Scientist: The target is a NIDO domain-containing protein from common carp, possibly just one domain of it: ENSLNFLCHLPANFLPFGNGEIVTPRLENGSSEAITLQLPFKFFGRTHNQTFVNNNGHLTFTEPLSDYIPLLNSGRDIIAPLWTQLDNRRGGTISCREDRSSAVLALVTAAIDRYFPNITFVATSAFVATWDSVPYQNGEGVTFQVVLVSNVHRSFILINYGDIAETEQMWQAGYSTLDSLHSFTIPVTSAPELSSSSNINVYGRRSFHVDGSPNCKPMQPEARASPEPFLSLFL

The starting minibinder has this sequence: MARLSEEEAREYIRRYVYQIFNSLLAEFREGGRRRFRDRAEARAFLRIVSRMARRYVRGYPRLRRELEREMMRELEEYI

Predicted starting complex, target first:
Amino acid sequence: ENSLNFLCHLPANFLPFGNGEIVTPRLENGSSEAITLQLPFKFFGRTHNQTFVNNNGHLTFTEPLSDYIPLLNSGRDIIAPLWTQLDNRRGGTISCREDRSSAVLALVTAAIDRYFPNITFVATSAFVATWDSVPYQNGEGVTFQVVLVSNVHRSFILINYGDIAETEQMWQAGYSTLDSLHSFTIPVTSAPELSSSSNINVYGRRSFHVDGSPNCKPMQPEARASPEPFLSLFL
Amino acid sequence: MARLSEEEAREYIRRYVYQIFNSLLAEFREGGRRRFRDRAEARAFLRIVSRMARRYVRGYPRLRRELEREMMRELEEYI
């Protein structure tokens, strides 16, 4: 029952964030500087020594991305929990860190072991990026977090969605590769649905195995929460 | 799509719908299935694509129908 008391002080399923983290500039379509990853991150056959946290809701690896029209399949390695115009000049904070502390590594290792029980894994790095209460260009705010969980052999993503307001802005959520061969679009019909759905039966969380080795999809229980029986094959 | 011309908007919609279609089709195949059970299941698959894209195709009914026909033709291989 520790989780119930703890959840009153932290968004559900989020890793701690904010304290001592790198904060992205408050700029329209802005980005962090290049952030050197102490542990290079493998993403579908490519190994990246750096990342950029882009204000518009994605991580890129080769260069920052200021394009405000979301289109995942655009010939780059990109991880986009929610690609849309977000304006940290109007509020909120976008921050990140590479966390190698034993407490965080144990937490994410346990999560990955639960979601991918057929893969032996112990995390040695967790790169955490959080968009906290960042407003859409014209509207209310969103809170979400992406975690790059890895060791020298394996790479996973955890995406945690908090409050996601509805929007009429263009948006996409998912990831894509430089060669477009390993692209995934999160199968939701509205932005708020990101926080009320899951591929691992933890509302507002999704996890993906992304190093490019032969993989298993995460364990997914019966999709009774899905509004469509056929759709459950993809949620 | 306030910042796009009509032609740019149609091109964006086409790319996005096919992005969704290809993503879902890849997941279907990775799940170990090589064929839909019947045409009705293939149409249900297309309805998922349409719902995900609804906010964009709502103002472009001719394009929506064109894309649905194109995608159904591609799905024939999997029935």

How does it sit?

Colleague: Its first two helices lie against target loops around Ile69–Asn73, Met170–Gln172 and Phe184–Pro187, and against a helix bearing Phe230 and Phe234. Nothing here has been made or tested; structures and binding effects alike are predictions.

Scientist: Take the binder mutations Y12L, Y16D and R55L. Tyr12 lies against target residues Ile69–Leu71 and Met170, hydrogen-bonding to Pro70 and Gln172. Tyr16 touches Gln172, and Arg55 rests on Trp171 and bonds to its backbone.

Colleague: That variant is much less likely to bind, by the model, and cannot be placed reliably. Losing aromatic surface and hydrogen bonds together may explain it.

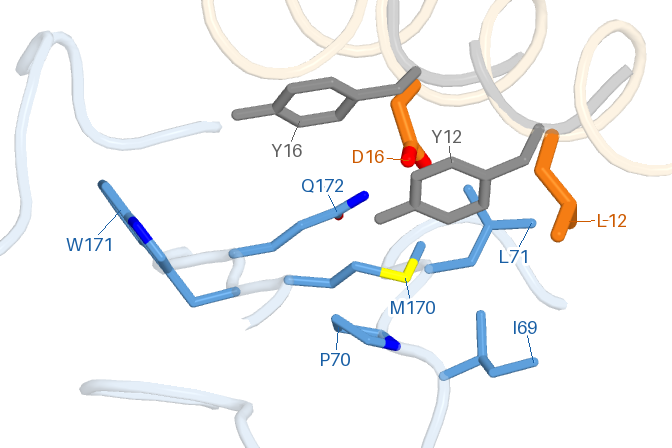
Y12L and Y16D overlaid on the starting pose, with old side chains gray, new ones orange and target residues, including Pro70 and Gln172, blue. Only one of the repeated predictions is pictured each time, with dashes for its possible hydrogen bonds; the description keeps to bonds found in a majority of the models.

Scientist: What about I20L with A44E? Ile20, in helix 1, grazes the target's Thr185, while Ala44, in helix 2, touches Phe230.

Colleague: The model rates binding more likely, so this becomes the parent sequence, the baseline for comparison. The pose shifts, Glu44 makes no lasting contact, and binder residues Leu20 and Leu24 reach the target's Pro187. Better nonpolar packing may help, though neither mutation is isolated.

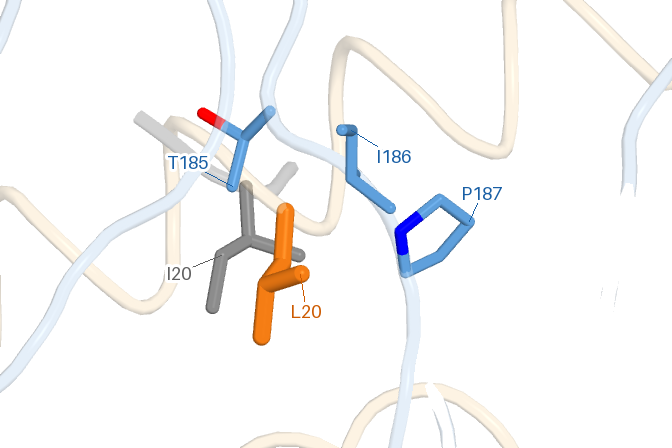
I20L beside target residues Thr185, Ile186 and Pro187.

Scientist: And A2M, A26G and R55L? Neither alanine engages the target, whereas Arg55 holds its Trp171.

Colleague: Predicted binding becomes far less likely. Met2 brushes the target's Tyr68 and Ile69, Gly26 stays clear, and Leu55 meets Glu168 instead of Trp171. The lost hydrogen bond could matter, as could glycine loosening the helix.

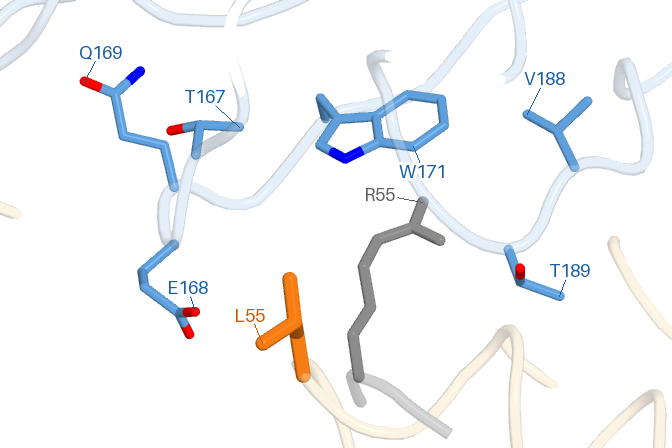
R55L near target residues Glu168 and Trp171.

Scientist: L20E changes the leucine resting on the target's Pro187.

Colleague: By the model, it is much less likely to bind. Glu20 only skims Thr185, and the binder's Tyr12 loses Pro70. A charged group probably suits this nonpolar spot poorly.

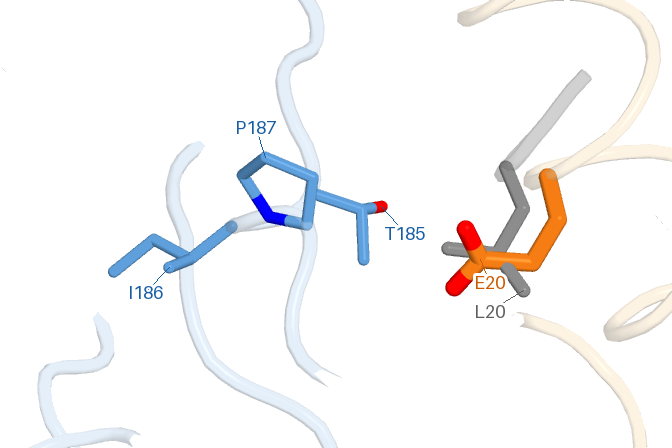
L20E beside target residues Thr185 and Pro187.

Scientist: How does R55M fare, replacing the arginine bonded to the target's Trp171?

Colleague: Its modelled chance of binding falls sharply. Met55 touches Met170 and Trp171 but lacks the hydrogen bond, and the pose shifts. Nonpolar contact alone seems insufficient.

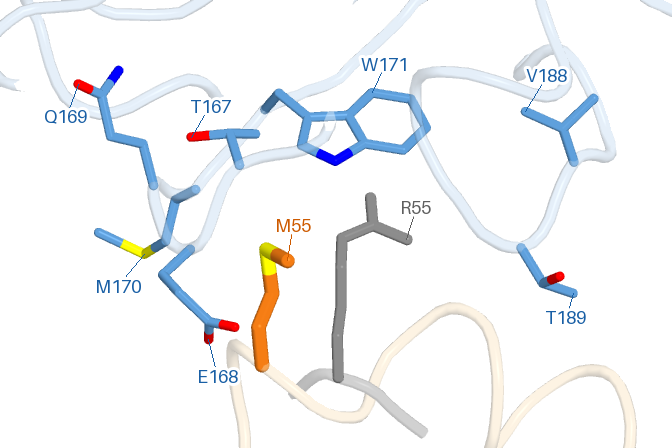
R55M near target residues Met170 and Trp171.

Scientist: Consider Q19I, S23I and I48N. Gln19 bonds to the target's Leu72 backbone, Ser23 touches Phe184 and bonds to the Thr185 backbone, and Ile48 sits against Phe230 and Phe234.

Colleague: The model makes this much less likely to bind and finds no dependable arrangement. Polar groups disappear from backbone partners while one appears against aromatic rings; either could hurt.

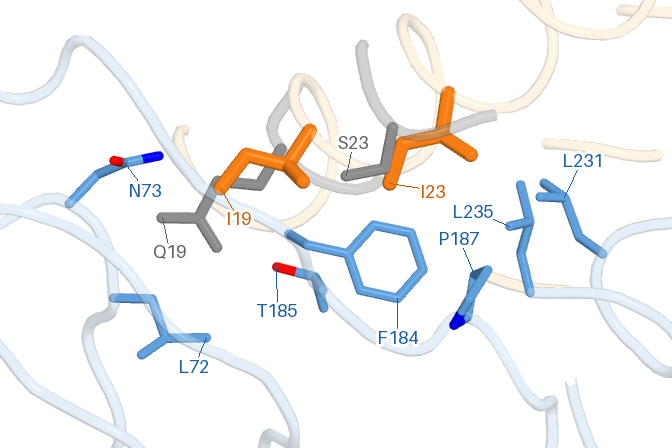
S23I and Q19I near target residues Leu72, Asn73, Phe184 and Thr185.

Scientist: What does R55K do at the position touching the target's Trp171?

Colleague: Binding is far less likely in the prediction. Lys55 leaves Trp171 and bonds to the Thr167 backbone. The charge is retained, so arginine's reach and flat guanidinium group probably matter.

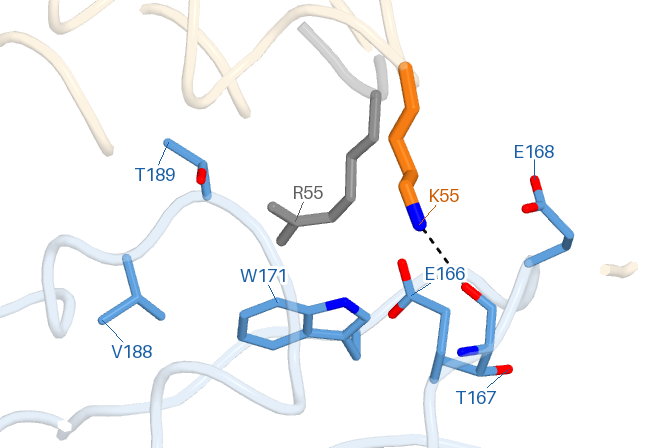
R55K near target residues Thr167 and Trp171.

Scientist: Then M1V, R3M and Q19S? Met1 touches the target's Met170, Arg3 grazes Tyr68, and Gln19 bonds to Leu72.

Colleague: This variant is less likely to bind, by the model. Val1 just reaches Tyr68, Met3 has no regular partner, and Ser19 bonds to Asn73 and Thr185. Those bonds may not make up for the lost contacts.

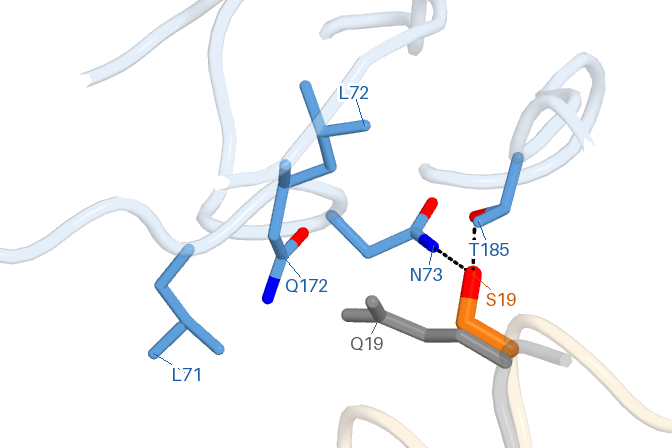
Q19S near target residues Leu72, Asn73 and Thr185.

Scientist: Suppose we combine S23M and L24F. Ser23 meets the target's Phe184 and Thr185, and Leu24 meets Pro187 and Phe230.

Colleague: The predicted likelihood of binding drops steeply. Met23 keeps both neighbors but loses the backbone bond, and Phe24 keeps only Pro187. Added bulk may unseat the helix, since the binder's Leu20 also leaves Pro187.

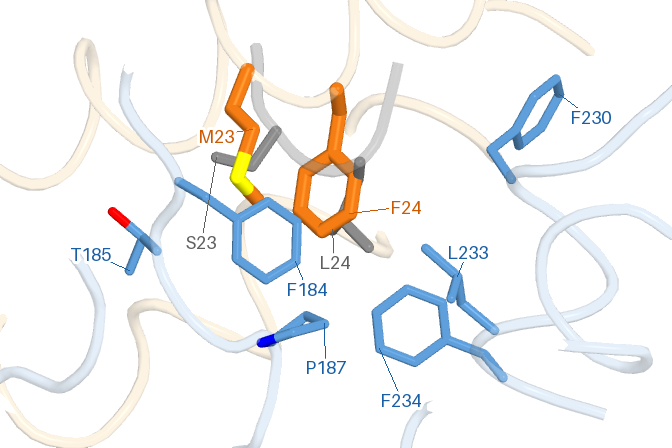
S23M and L24F near target residues Phe184, Thr185, Pro187 and Phe230.

Scientist: And S23Y, at the serine bonded to the target's Thr185 backbone?

Colleague: It is much less likely to bind, according to the model, with no trustworthy placement. A large ring probably cannot fit where a small hydroxyl sits close to the backbone.

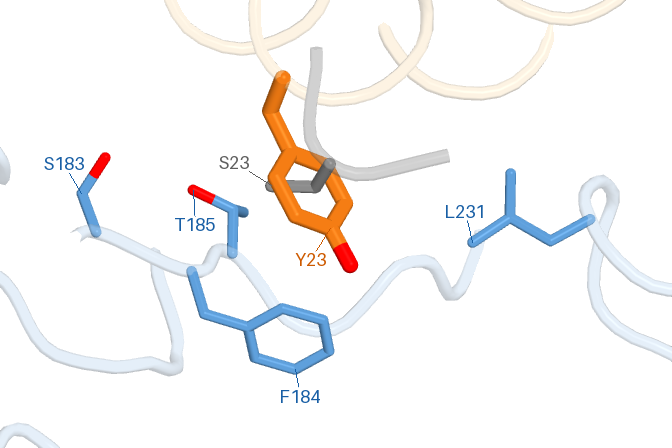
S23Y beside target residues Phe184 and Thr185.

Scientist: What of Q19P with E30M? Gln19 bonds to the target's Leu72, and Glu30 lies near the similarly charged Glu222.

Colleague: The model finds binding far less likely and the geometry uncertain. Proline may disrupt helix 1, outweighing any relief of repulsion.

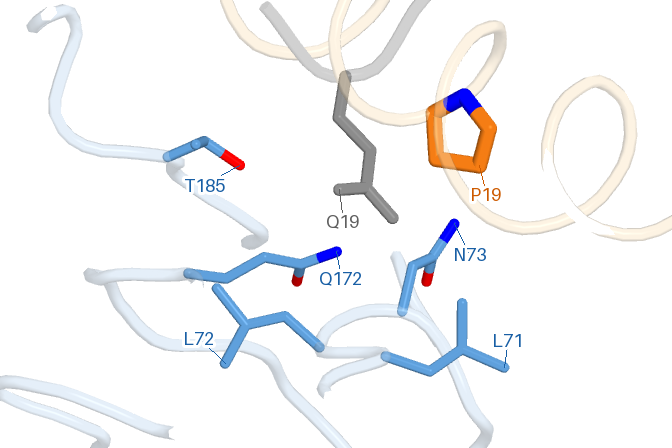
Q19P near target residues Leu72, Asn73 and Gln172.

Scientist: Now M52S with R55M. Met52 covers the target's Pro187, Val188 and Thr189, while Arg55 holds Trp171.

Colleague: This pair is predicted to be much less likely to bind, and no convincing complex emerges. Serine presumably gives up nonpolar contact, but R55M is already costly alone.

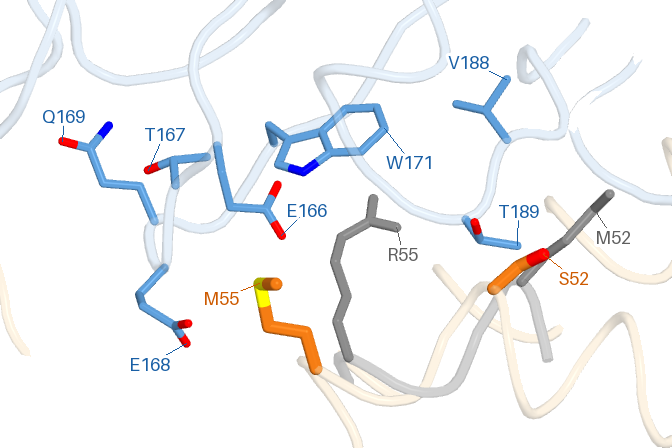
R55M and M52S near target residues Trp171, Val188 and Thr189.

Scientist: G31A alters a helix 1 glycine with no lasting hold on the target.

Colleague: By the model, it is more likely to bind, and it becomes the parent sequence. Ala31 touches the target's Leu231 and Leu235, and the binder's Phe28 gains Leu231. The methyl group probably fills a nonpolar gap and may steady the helix.

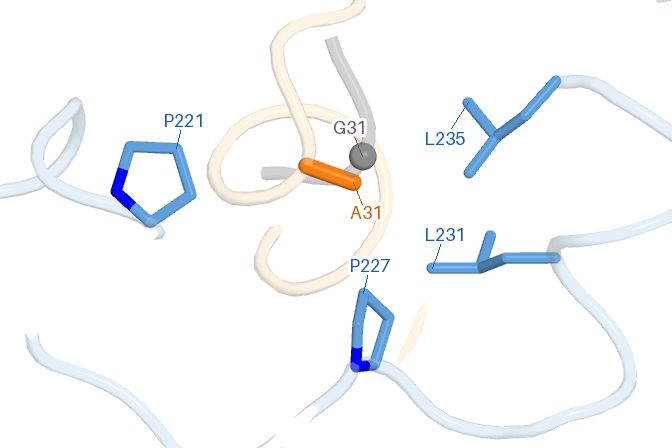
G31A near target residues Leu231 and Leu235.

Scientist: How about R3G, S50I and M71L? These binder positions, in the opening loop, helix 2 and helix 3, all lack regular target partners in this parent.

Colleague: Modelled binding is more likely, so all three carry forward. The new residues also stay off the target, leaving the gain unexplained by contacts.

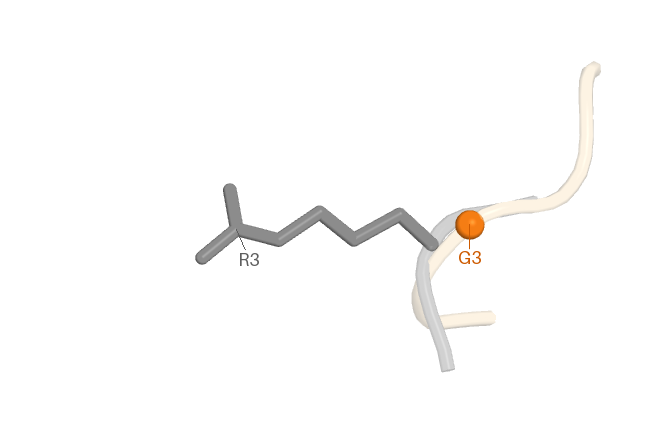
R3G, with no target residue close enough to draw.

Scientist: Y16L replaces a tyrosine lying against the target's Gln172 and Thr185.

Colleague: That leaves it less likely to bind, by the model. Leu16 retains only Gln172, and the binder's Tyr12 and Arg15 lose hydrogen bonds, though salt bridges to the target's Lys217 appear. The broader ring may help seat the helix.

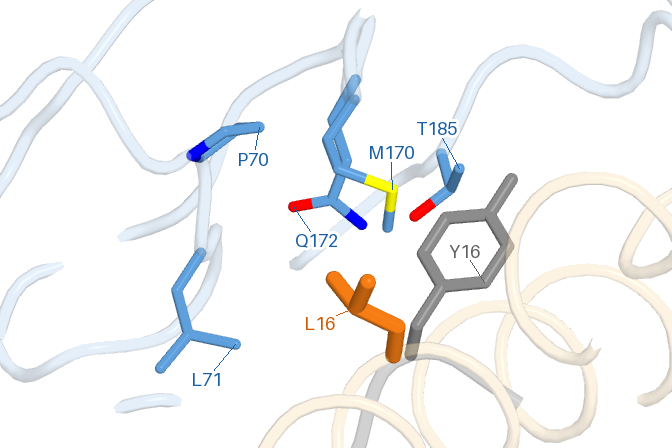
Y16L near target residues Gln172 and Thr185.

Scientist: And Q19Y with E27Y? Gln19 now only brushes the target's Leu71–Asn73, Gln172 and Thr185. Glu27 touches Phe184, Phe230 and the similarly charged Glu228.

Colleague: The prediction is that binding becomes far less likely. Tyr19 meets Leu72, Asn73 and Ser183, while Tyr27 meets Phe184, Lys217 and Phe234. The pose shifts and the binder's Leu20 loses Pro187, suggesting that the rings displace useful contacts.

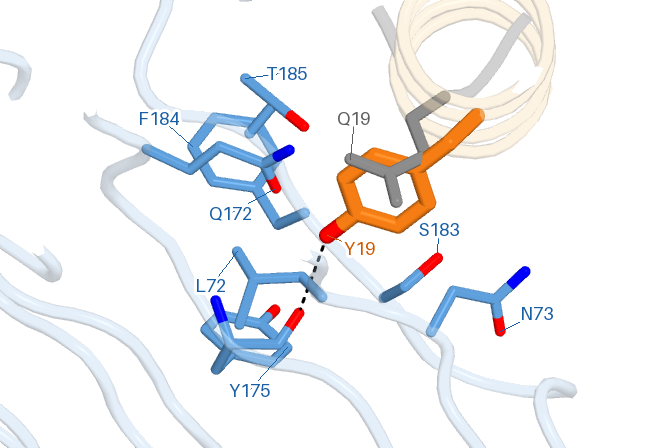
Q19Y near target residues Leu72, Asn73 and Ser183.

Scientist: Which design comes out best?

Colleague: The one carrying R3G, I20L, G31A, A44E, S50I and M71L. By the model, it is far more likely to bind than the start, and its interface is confidently predicted. Its sequence is: MAGLSEEEAREYIRRYVYQLFNSLLAEFREAGRRRFRDRAEAREFLRIVIRMARRYVRGYPRLRRELERELMRELEEYI

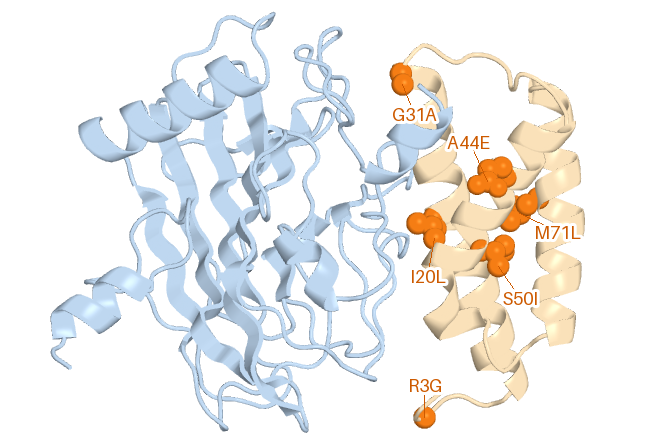
The final complex, with the target pale blue, the binder pale orange and side chains differing from the start as orange spheres.

Scientist: What does this target want from a binder?

Colleague: The predictions favor arginine at 55 against the target's Trp171, small polar serine at 23 against Thr185, leucine at 20 against Pro187, tyrosine at 16 over Gln172 and Thr185, and alanine at 31 beside Leu231 and Leu235.

The binder's Tyr12 and Tyr56 add backbone hydrogen bonds, while its Leu24, Phe28, Phe45, Ile48 and Met52 cover nonpolar target surface around Pro187, Phe230 and Phe234, though none of these is varied alone. The predictions argue against negative charge at 20, bulk at 23, and methionine or even lysine at 55. Replacing the binder's Gln19 also looks unfavorable, but that evidence comes only from combined mutations.